Side-chain requirements for an antibody Fv directed at a yippee-like protein

The target, Protein yippee-like from Spermatophyta, presents a site in which loops and strands place acidic and basic side chains among aromatic and aliphatic ones. A binder must cover the nonpolar surface while compensating the polar groups that it shields from water. All structures described here, and all gains and losses in binding, are computational estimates rather than measurements.

Target sequence: MAGVIGPRLYSCCNCRNEVAVHDDVISKTFQGGNGRAFLFSHAMNVVVGLKEDRQLMTGLHTVADVYCSDCREVLGWKYERAYEETQKYKEGKFILEKSKIVKENW

Starting Fv: VH: EVQLVESGGGLVQPGRSLRLSCTASGFEFNEDYMSWVRQAPGKGLEWVAEIKWINDKIHTEYAESVKGRFTISRDDSKSIVYLQMNSLRTEDTALYYCTRVSPLAVDRFSDGNTVMDVWGKGTTVTVSS VL: DIQMTQSPSSVSASVGDRVTITCRASQSIRMFLNWYQQKPGKAPKLLIYAASYLQSGVPSRFSGSGSGTDFTLTISSLQPEDFASYFCQQDYSSRRTFGGGTKVEME

Here is the predicted structure of the unmutated complex.
């Protein structure tokens, strides 16, 4: 029996602010500096930081840090723009680091 | 303990079929890609096939030498990867390794770089008349 | 498919020697090159990823360099446990390919 009125959620590891839903996971096969990371189509209750251009292994990207709106914990990053055609699927999408989020209502 | 255990190898005649299995344990099976790599006796390594999960869809890729004959699949409930090998040829004779393909970071924003970080011991397939 | 040409196919060396192995891709693969070590009768083991990054637990005598099409694996001072075969592998394309391997054997 699900004791959940809403969807399965991911919450900020520090303050439990709800930041993403499970159904928005695009890929779990990413790696950040702090370990495994998940690509989401949408994130909520986050603040997107300053844009910066970076030459990644997959080509030039514009990225920005993503913070919890409540406690300012750094949760991951957003792909603002991808310049390589094969990488365009990431544009507008959010990486949330697995170590920075916890499952809620699962 | 992270482990991959292959099974299903054996001696078969050319033109026949064989299905390999790879049982995975000790990690979140749905967070990584899975691949098969083979090594003919006394020869180098040849990547064979890969299965991954992107956008809630299964994606598969095959080496040109096996495309159309081999099919990779997975059963997430059992944590098993399969390699269905049809129309086997003598040049398919090899030790078949199951591998886990995982991302590794080179910097904070690292993406796209993947490695075969866990290997099984392999299962031997011999195709001979 | 991207062809990976590895040379030499074998090298005879002594403990303490510097060993250099090269790998060339048929087109640019940026830094998407991994190196694996395989000892006789064993599965391969990852040494180097992204051309130059050392996998955890790999001794610092191993190093990798290169980008684009030309890559090098160097063993600065060969140890007894380093007699093995070495393979480069590109992960730039969805269809991965290995080099032909280099067997490092005792002189």
């Amino acid at each position: 029996m699900a004791g959940v009125i809403g969807p399965r959620l991911y919450s900020c590891c520090n303050c439990r602010n709800e930041v993403a839903v499970h159904d928005d996971v695009i890929s779990k096969t990413f790696q950040g500096g702090n370990g495994r990371a998940f690509l989401f189509s949408h994130a909520m209750n986050v603040v997107v930081g300053l844009k910066e251009d970076r030459q990644l292994m997959t080509g030039l990207h514009t990225v920005a840090d993503v913070y919890c709106s409540d406690c300012r914990e750094v949760l991951g990053w957003k792909y603002e723009r991808a310049y390589e055609e094969t990488q365009k699927y990431k544009e507008g999408k959010f990486i949330l680091e697995k170590s920075k989020i916890v499952k809620e209502n699962w | 303990e992270v482990q991959l255990v292959e099974s299903g190898g054996g001696l078969v005649q050319p033109g026949r079929s064989l299905r390999l299995s790879c049982t995975a344990s000790g990690f979140e099976f749905n967070e990584d890609y899975m691949s098969w790599v083979r090594q003919a006796p006394g020869k180098g390594l040849e990547w064979v096939a890969e299965i991954k999960w992107i956008n809630d869809k299964i994606h598969t890729e095959y080496a040109e030498s096996v495309k159309g004959r081999f099919t990779i699949s997975r059963d997430d409930s059992k944590s098993i990867v399969y390699l269905q090998m049809n129309s086997l040829r003598t040049e398919d004779t090899a030790l078949y390794y199951c591998t886990r393909v995982s991302p590794l970071a080179v910097d904070r924003f690292s993406d796209g770089n993947t490695v075969m970080d866990v290997w099984g011991k392999g299962t031997t397939v011999t195709v001979s008349s | 498919d991207i062809q990976m040409t590895q040379s030499p196919s074998s090298v005879s060396a002594s403990v303490g020697d510097r060993v250099t192995i090269t790998c060339r891709a048929s087109q640019s693969i940026r830094m998407f090159l991994n190196w694996y070590q395989q000892k006789p009768g064993k599965a391969p083991k990852l040494l180097i990823y992204a051309a130059s990054y050392l996998q955890s637990g790999v001794p610092s005598r191993f190093s990798g360099s290169g980008s684009g099409t030309d890559f090098t694996l160097t063993i600065s001072s060969l140890q007894p446990e380093d007699f093995a075969s070495y393979f480069c592998q590109q992960d730039y394309s969805s269809r991965r390919t290995f080099g032909g391997g280099t067997k490092v054997e005792m002189e």

The prefixes H: and L: mark the binder's heavy and light chains, and unprefixed residues belong to the target. Numbering is sequential along each chain. Each candidate is made from, and compared with, the best design so far, called the reference.

1. The first candidate has leucine in place of H:Asn113, a CDR-H3 residue lying against Met57. As a result, predicted affinity increases, and the candidate becomes the reference. Leucine keeps the contact and probably suits the nonpolar methionine better than an amide does. Nearby, H:Asp111 exchanges its salt bridge with Lys90 for hydrogen bonds to the backbone of Met57 and Thr58.

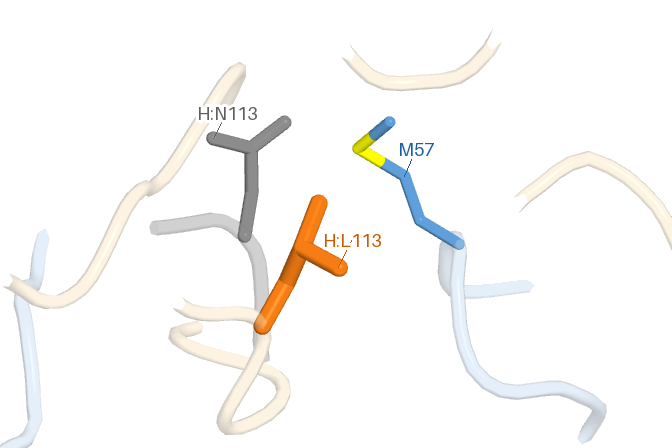
Leucine in place of H:Asn113 beside Met57, with the old side chain gray, the new one orange and the target blue. Only one of the repeated predictions is pictured each time, with dashes for its possible hydrogen bonds; a bond that most other predictions lack is treated as absent in the text.

2. Leucine is put in place of H:Pro103, which sits in CDR-H3 against Thr29, Phe30, Gln31 and Arg36. Predicted binding after this substitution is greatly reduced, and the reference stands. No reliable pose emerges, so it can only be inferred that proline's compact ring or constrained backbone matters here.

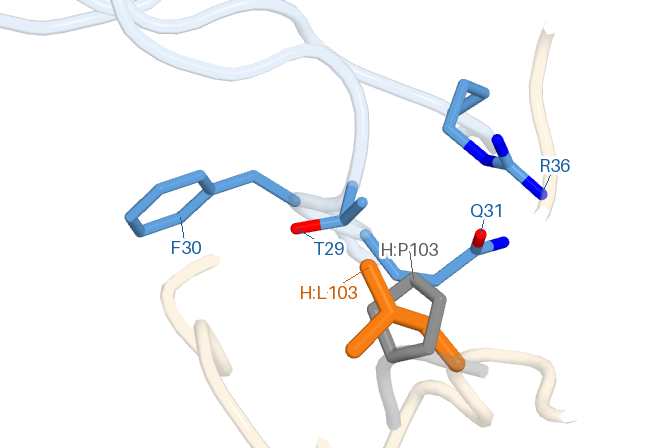
Leucine in place of H:Pro103, with Thr29, Phe30, Gln31 and Arg36.

3. This candidate combines glycine in place of H:Asp56, which grazes Val25 and Ile26; lysine in place of H:Ala105, which rests on Gln31; and serine in place of H:Asp107, which has no stable target contact. In the model it seems to bind more strongly than the reference, and all three substitutions are retained. Glycine makes no lasting contact, while lysine only brushes Gln31 and serine Gly33. H:Trp53 gains packing against Val25, but H:Val106 leaves Met57 and H:Phe109 leaves Leu56. These contacts do not explain the gain.

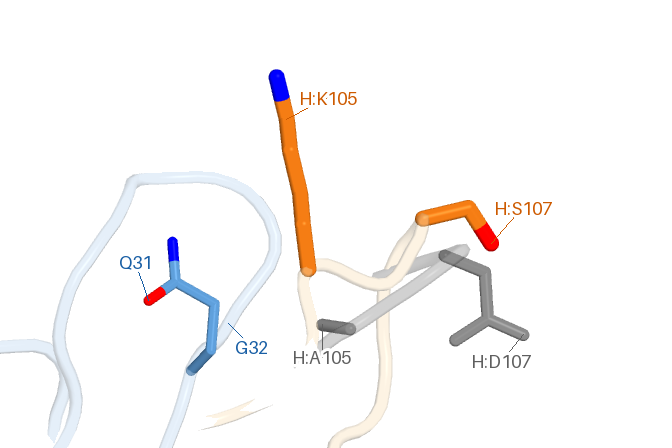
Lysine in place of H:Ala105 and serine in place of H:Asp107, with Gln31 and Gly32.

4. Aspartate stands in place of H:Glu31 in CDR-H1. The glutamate lies against Lys28, Arg36, Phe38 and Lys98, forms salt bridges with Arg36 and Lys98, and hydrogen-bonds through its backbone to Thr29 and Arg36. The prediction is a worse binder, so glutamate stays. Aspartate keeps the Phe38 contact, the Lys98 bridge and the backbone bond to Arg36, but appears too short to pair with that arginine's charge.

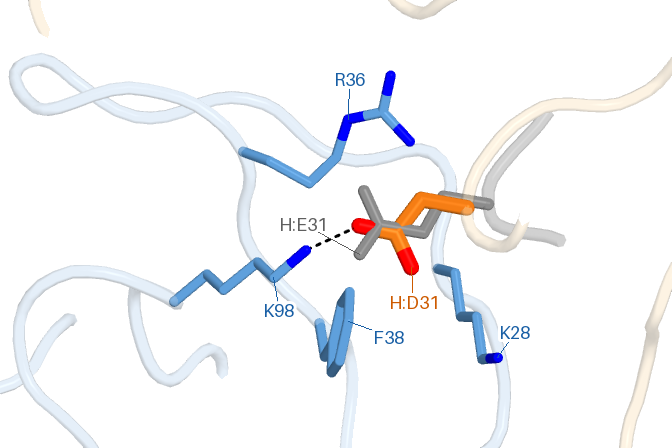
Aspartate in place of H:Glu31, with Lys28, Arg36, Phe38 and Lys98.

5. Threonine in place of H:Trp53 accompanies glutamine in place of both H:Ser102 and H:Pro103. The tryptophan contacts Val25, the serine grazes Arg36, and the proline meets Thr29 to Gln31 and Arg36. The computed outcome, relative to the reference, is a large loss, and the candidate is set aside. Its pose is uncertain; removing the proline may suffice, although that effect is not isolated here.

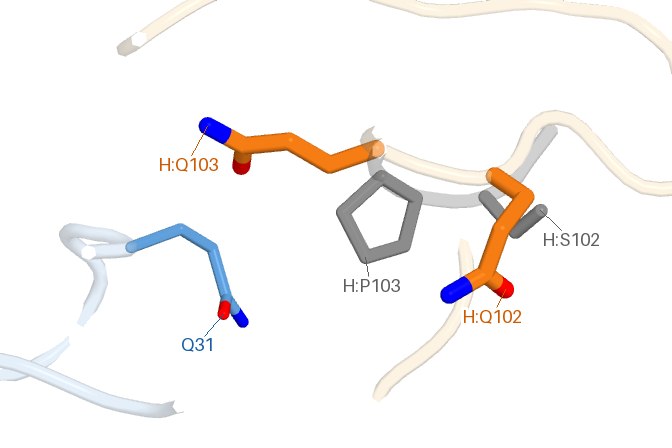
Glutamine in place of H:Pro103 and H:Ser102, with Gln31 drawn and the old binder superposed on the new pose.

6. Threonine is introduced in place of L:Met31, a CDR-L1 residue in contact with Met57. Modelled affinity increases as a result, giving a new reference. Threonine scarcely reaches Met57, but H:Val106 and L:Phe32 now settle against it, and H:Lys105 against Gln31. L:Tyr53 loses Met57, and H:Arg108 loses a backbone hydrogen bond with Gly33. The smaller side chain may let its neighbours fit better around the target methionine.

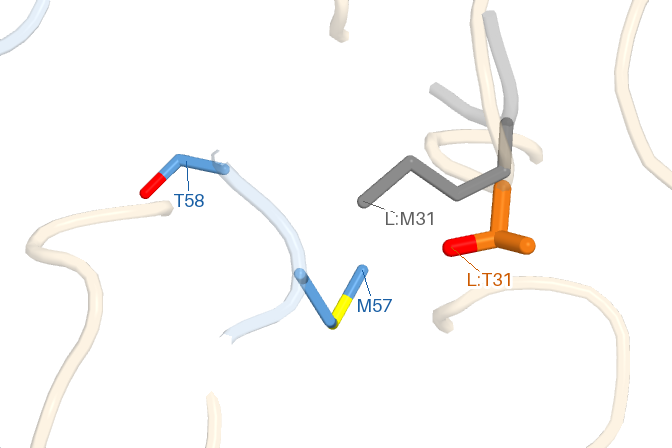
Threonine in place of L:Met31, with Met57 and Thr58.

7. This candidate carries glutamate in place of H:Asp32, which pairs with Arg36; arginine in place of H:Leu104, which contacts Met57; and tryptophan in place of H:Gly112, which skirts Thr29 and Phe30. Binding is predicted to be sharply reduced, and none is kept. No dependable pose is available. Charge beside Met57 and bulk at the glycine are plausible causes, but the three effects cannot be separated.

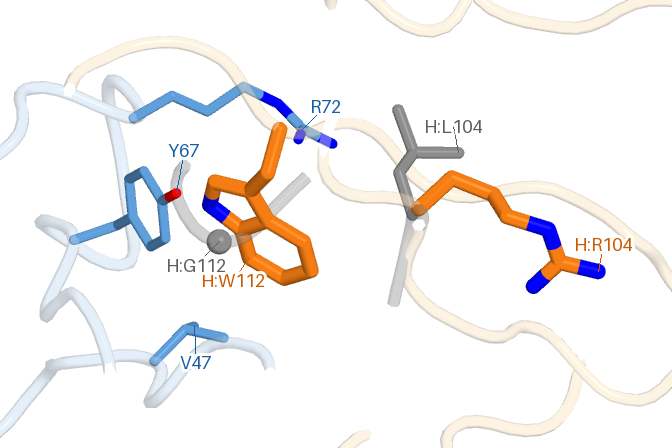
Tryptophan in place of H:Gly112 and arginine in place of H:Leu104, with Val47, Tyr67 and Arg72 drawn and the old binder superposed on the new pose.

8. Aspartate is tried in place of H:Pro103, the residue set against Thr29, Phe30, Gln31 and Arg36. This variant seems, by computation, to bind far less strongly than the reference, and proline remains. The complex again cannot be placed reliably. Since nonpolar and acidic replacements fare alike, the requirement is probably for proline's shape.

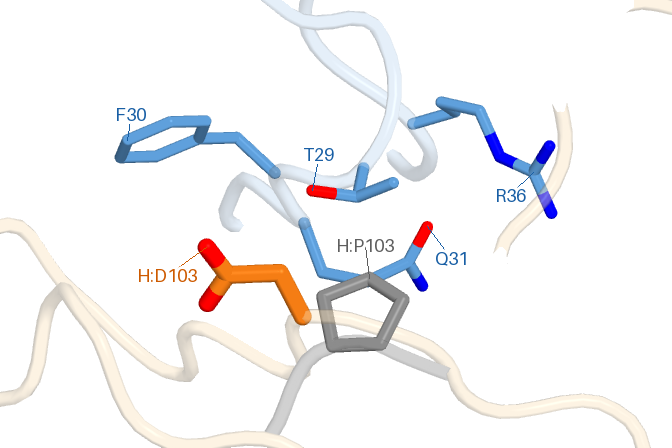
Aspartate in place of H:Pro103, with Thr29, Phe30, Gln31 and Arg36.

9. Leucine appears in place of H:Glu31, the salt-bridge partner of Arg36 and Lys98. The model gives a worse binder, which is not retained. Leucine preserves the packing and backbone hydrogen bonds, so the missing charge is the likely cause. A new bridge from H:Glu28 to Lys98 apparently does not compensate.

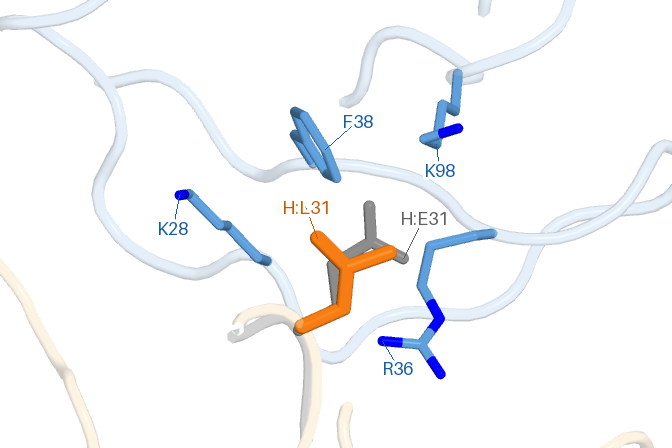
Leucine in place of H:Glu31, with Lys28, Arg36, Phe38 and Lys98.

10. Glutamine in place of both H:Glu31 and H:Ser110 is combined with leucine in place of H:Trp53. The glutamate bridges Arg36 and Lys98, and the tryptophan meets Val25. The serine fits against Phe30, Gln31 and Trp77, hydrogen-bonding to the Gln31 backbone and, through its own backbone, to Tyr79. The predicted outcome is a large loss against the reference, which stands. Without a trustworthy pose, lost charge at H:31 and crowding at H:110 remain conjectures.

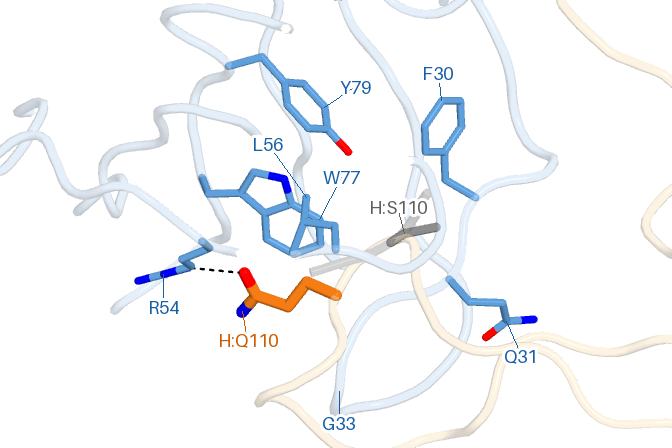
Glutamine in place of H:Ser110, with Phe30, Gln31, Gly33, Arg54, Leu56, Trp77 and Tyr79.

11. Valine is put in place of H:Asn55, whose backbone in CDR-H2 hydrogen-bonds to that of Ile26. As a result, expected affinity decreases, and asparagine stays. Valine keeps the bond and adds packing against Ile26, while H:Arg108 regains its backbone bond with Gly33, so the contacts leave the loss unexplained.

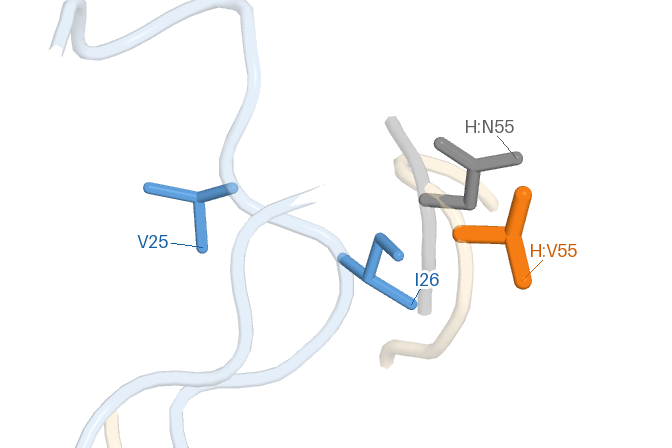
Valine in place of H:Asn55, with Val25 and Ile26.

12. This candidate has phenylalanine in place of H:Ile54, which only grazes Ile26, and tyrosine in place of H:Phe109, which lies against Arg54, Val63 and Trp77. Predicted binding is improved, and both enter the reference. H:Phe54 spreads over Ile26, Ser27 and Tyr89, and H:Trp53 also reaches Ile26. H:Tyr109 preserves the ring contacts and adds a hydrogen bond to Asp65. The broader packing, the new hydroxyl or both may be responsible.

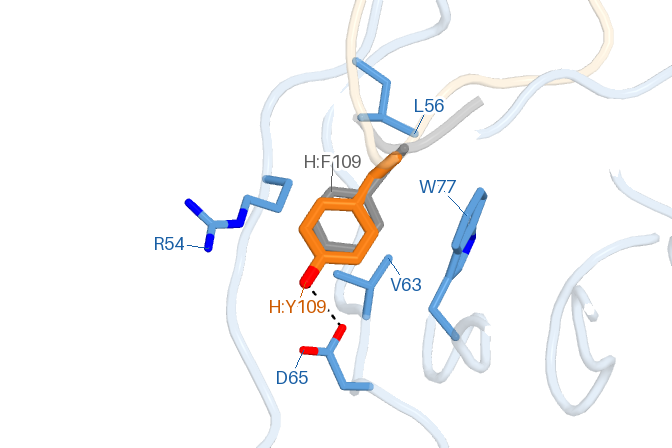
Tyrosine in place of H:Phe109, with Arg54, Leu56, Val63, Asp65 and Trp77.

13. Aspartate in place of H:Glu31 recurs in the updated reference, where glutamate still bridges Arg36 and Lys98. The variant seems in the model to bind less strongly, and is dropped. The Arg36 salt bridge and the backbone bond to Thr29 again disappear, supporting the inference that reach matters as well as charge.

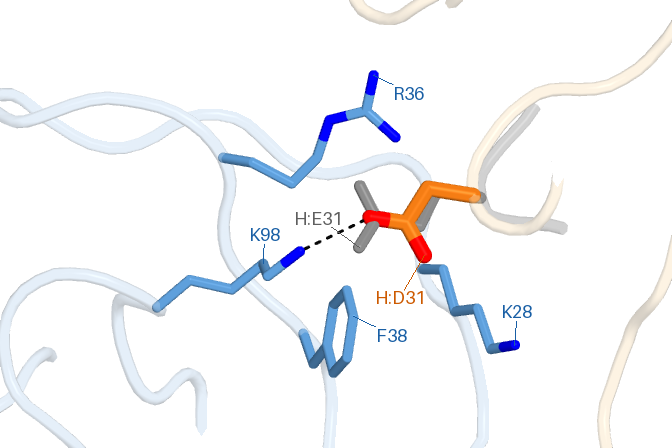
Aspartate in place of H:Glu31, with Lys28, Arg36, Phe38 and Lys98.

14. Tyrosine in place of H:Trp53 joins proline in place of H:Arg108 and leucine in place of H:Tyr109. In the reference, H:Trp53 covers Val25 and Ile26, H:Arg108 pairs with Asp65 and Glu97, and H:Tyr109 meets Arg54, Val63, Trp77 and Asp65. The prediction is a much worse binder, and the reference is unchanged. H:Tyr53 hardly reaches Ile26, proline merely skims Gln31 to Gly33, and leucine contacts Arg54, Leu56 and Trp77. Losing the polar bonds to the target's acids probably contributes, although no substitution is tested alone.

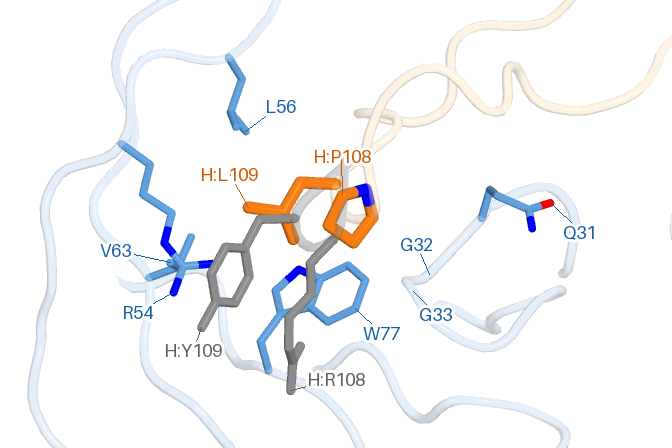
Leucine in place of H:Tyr109 and proline in place of H:Arg108, with Gln31, Gly32, Gly33, Arg54, Leu56, Val63 and Trp77.

15. Serine stands in place of H:Glu31, which spans Lys28, Arg36, Phe38 and Lys98. Compared with the reference, the computed outcome is a large loss, so glutamate is kept. Serine retains only the Lys28 contact and the backbone bond to Arg36. It lacks both charge and length, which may be why it costs more than aspartate or leucine.

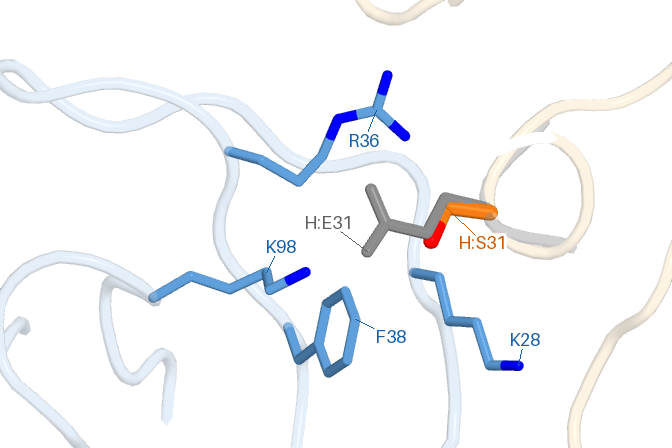
Serine in place of H:Glu31, with Lys28, Arg36, Phe38 and Lys98.

16. Leucine in place of H:Asp111 is paired with isoleucine in place of L:Ala50. The aspartate lies along Leu56 to Thr58, hydrogen-bonding to the backbone of Met57 and Thr58 and to the Thr58 side chain; the alanine contacts Met57. Predicted affinity decreases steeply as a result, and neither is adopted. Both new residues touch Met57, and leucine makes a backbone bond to Lys90, but the aspartate's hydrogen bonds vanish, and H:Leu104, H:Leu113 and L:Phe32 lose Met57. A missing polar anchor, crowding or both could account for this.

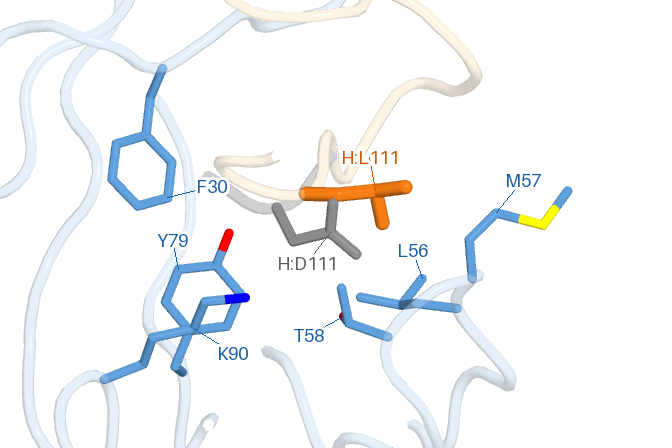
Leucine in place of H:Asp111, with Phe30, Leu56, Met57, Thr58, Tyr79 and Lys90.

The best design is candidate 12, which is predicted to bind far better than the starting Fv and has a confidently modelled interface. It carries H:Phe54, H:Gly56, H:Lys105, H:Ser107, H:Tyr109, H:Leu113 and L:Thr31.

Final Fv: VH: EVQLVESGGGLVQPGRSLRLSCTASGFEFNEDYMSWVRQAPGKGLEWVAEIKWFNGKIHTEYAESVKGRFTISRDDSKSIVYLQMNSLRTEDTALYYCTRVSPLKVSRYSDGLTVMDVWGKGTTVTVSS VL: DIQMTQSPSSVSASVGDRVTITCRASQSIRTFLNWYQQKPGKAPKLLIYAASYLQSGVPSRFSGSGSGTDFTLTISSLQPEDFASYFCQQDYSSRRTFGGGTKVEME

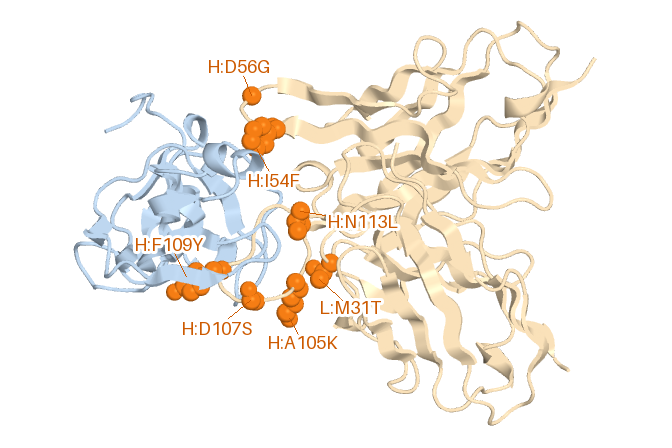
The final complex, with the target pale blue, the binder pale orange and side chains that differ from the start as orange spheres.

The predictions favor a binder that matches each patch of this site chemically. Single substitutions support glutamate at H:31, long enough to pair with Arg36 and Lys98; proline at H:103, against Thr29 to Gln31; and asparagine over valine at H:55. Around Met57 they favor nonpolar leucine at H:113 and the smaller threonine at L:31.

Combined substitutions suggest, less securely, aromatic residues at H:53 and H:54 near Ile26, arginine at H:108 and tyrosine at H:109 facing Asp65, a small polar residue at H:110, and aspartate at H:111 to hold the Met57 loop. The predictions argue against replacing H:Pro103 and against shortening or neutralizing H:Glu31. More tentatively, they disfavor adding bulk at H:110 or H:112, or crowding Met57 with larger or charged side chains.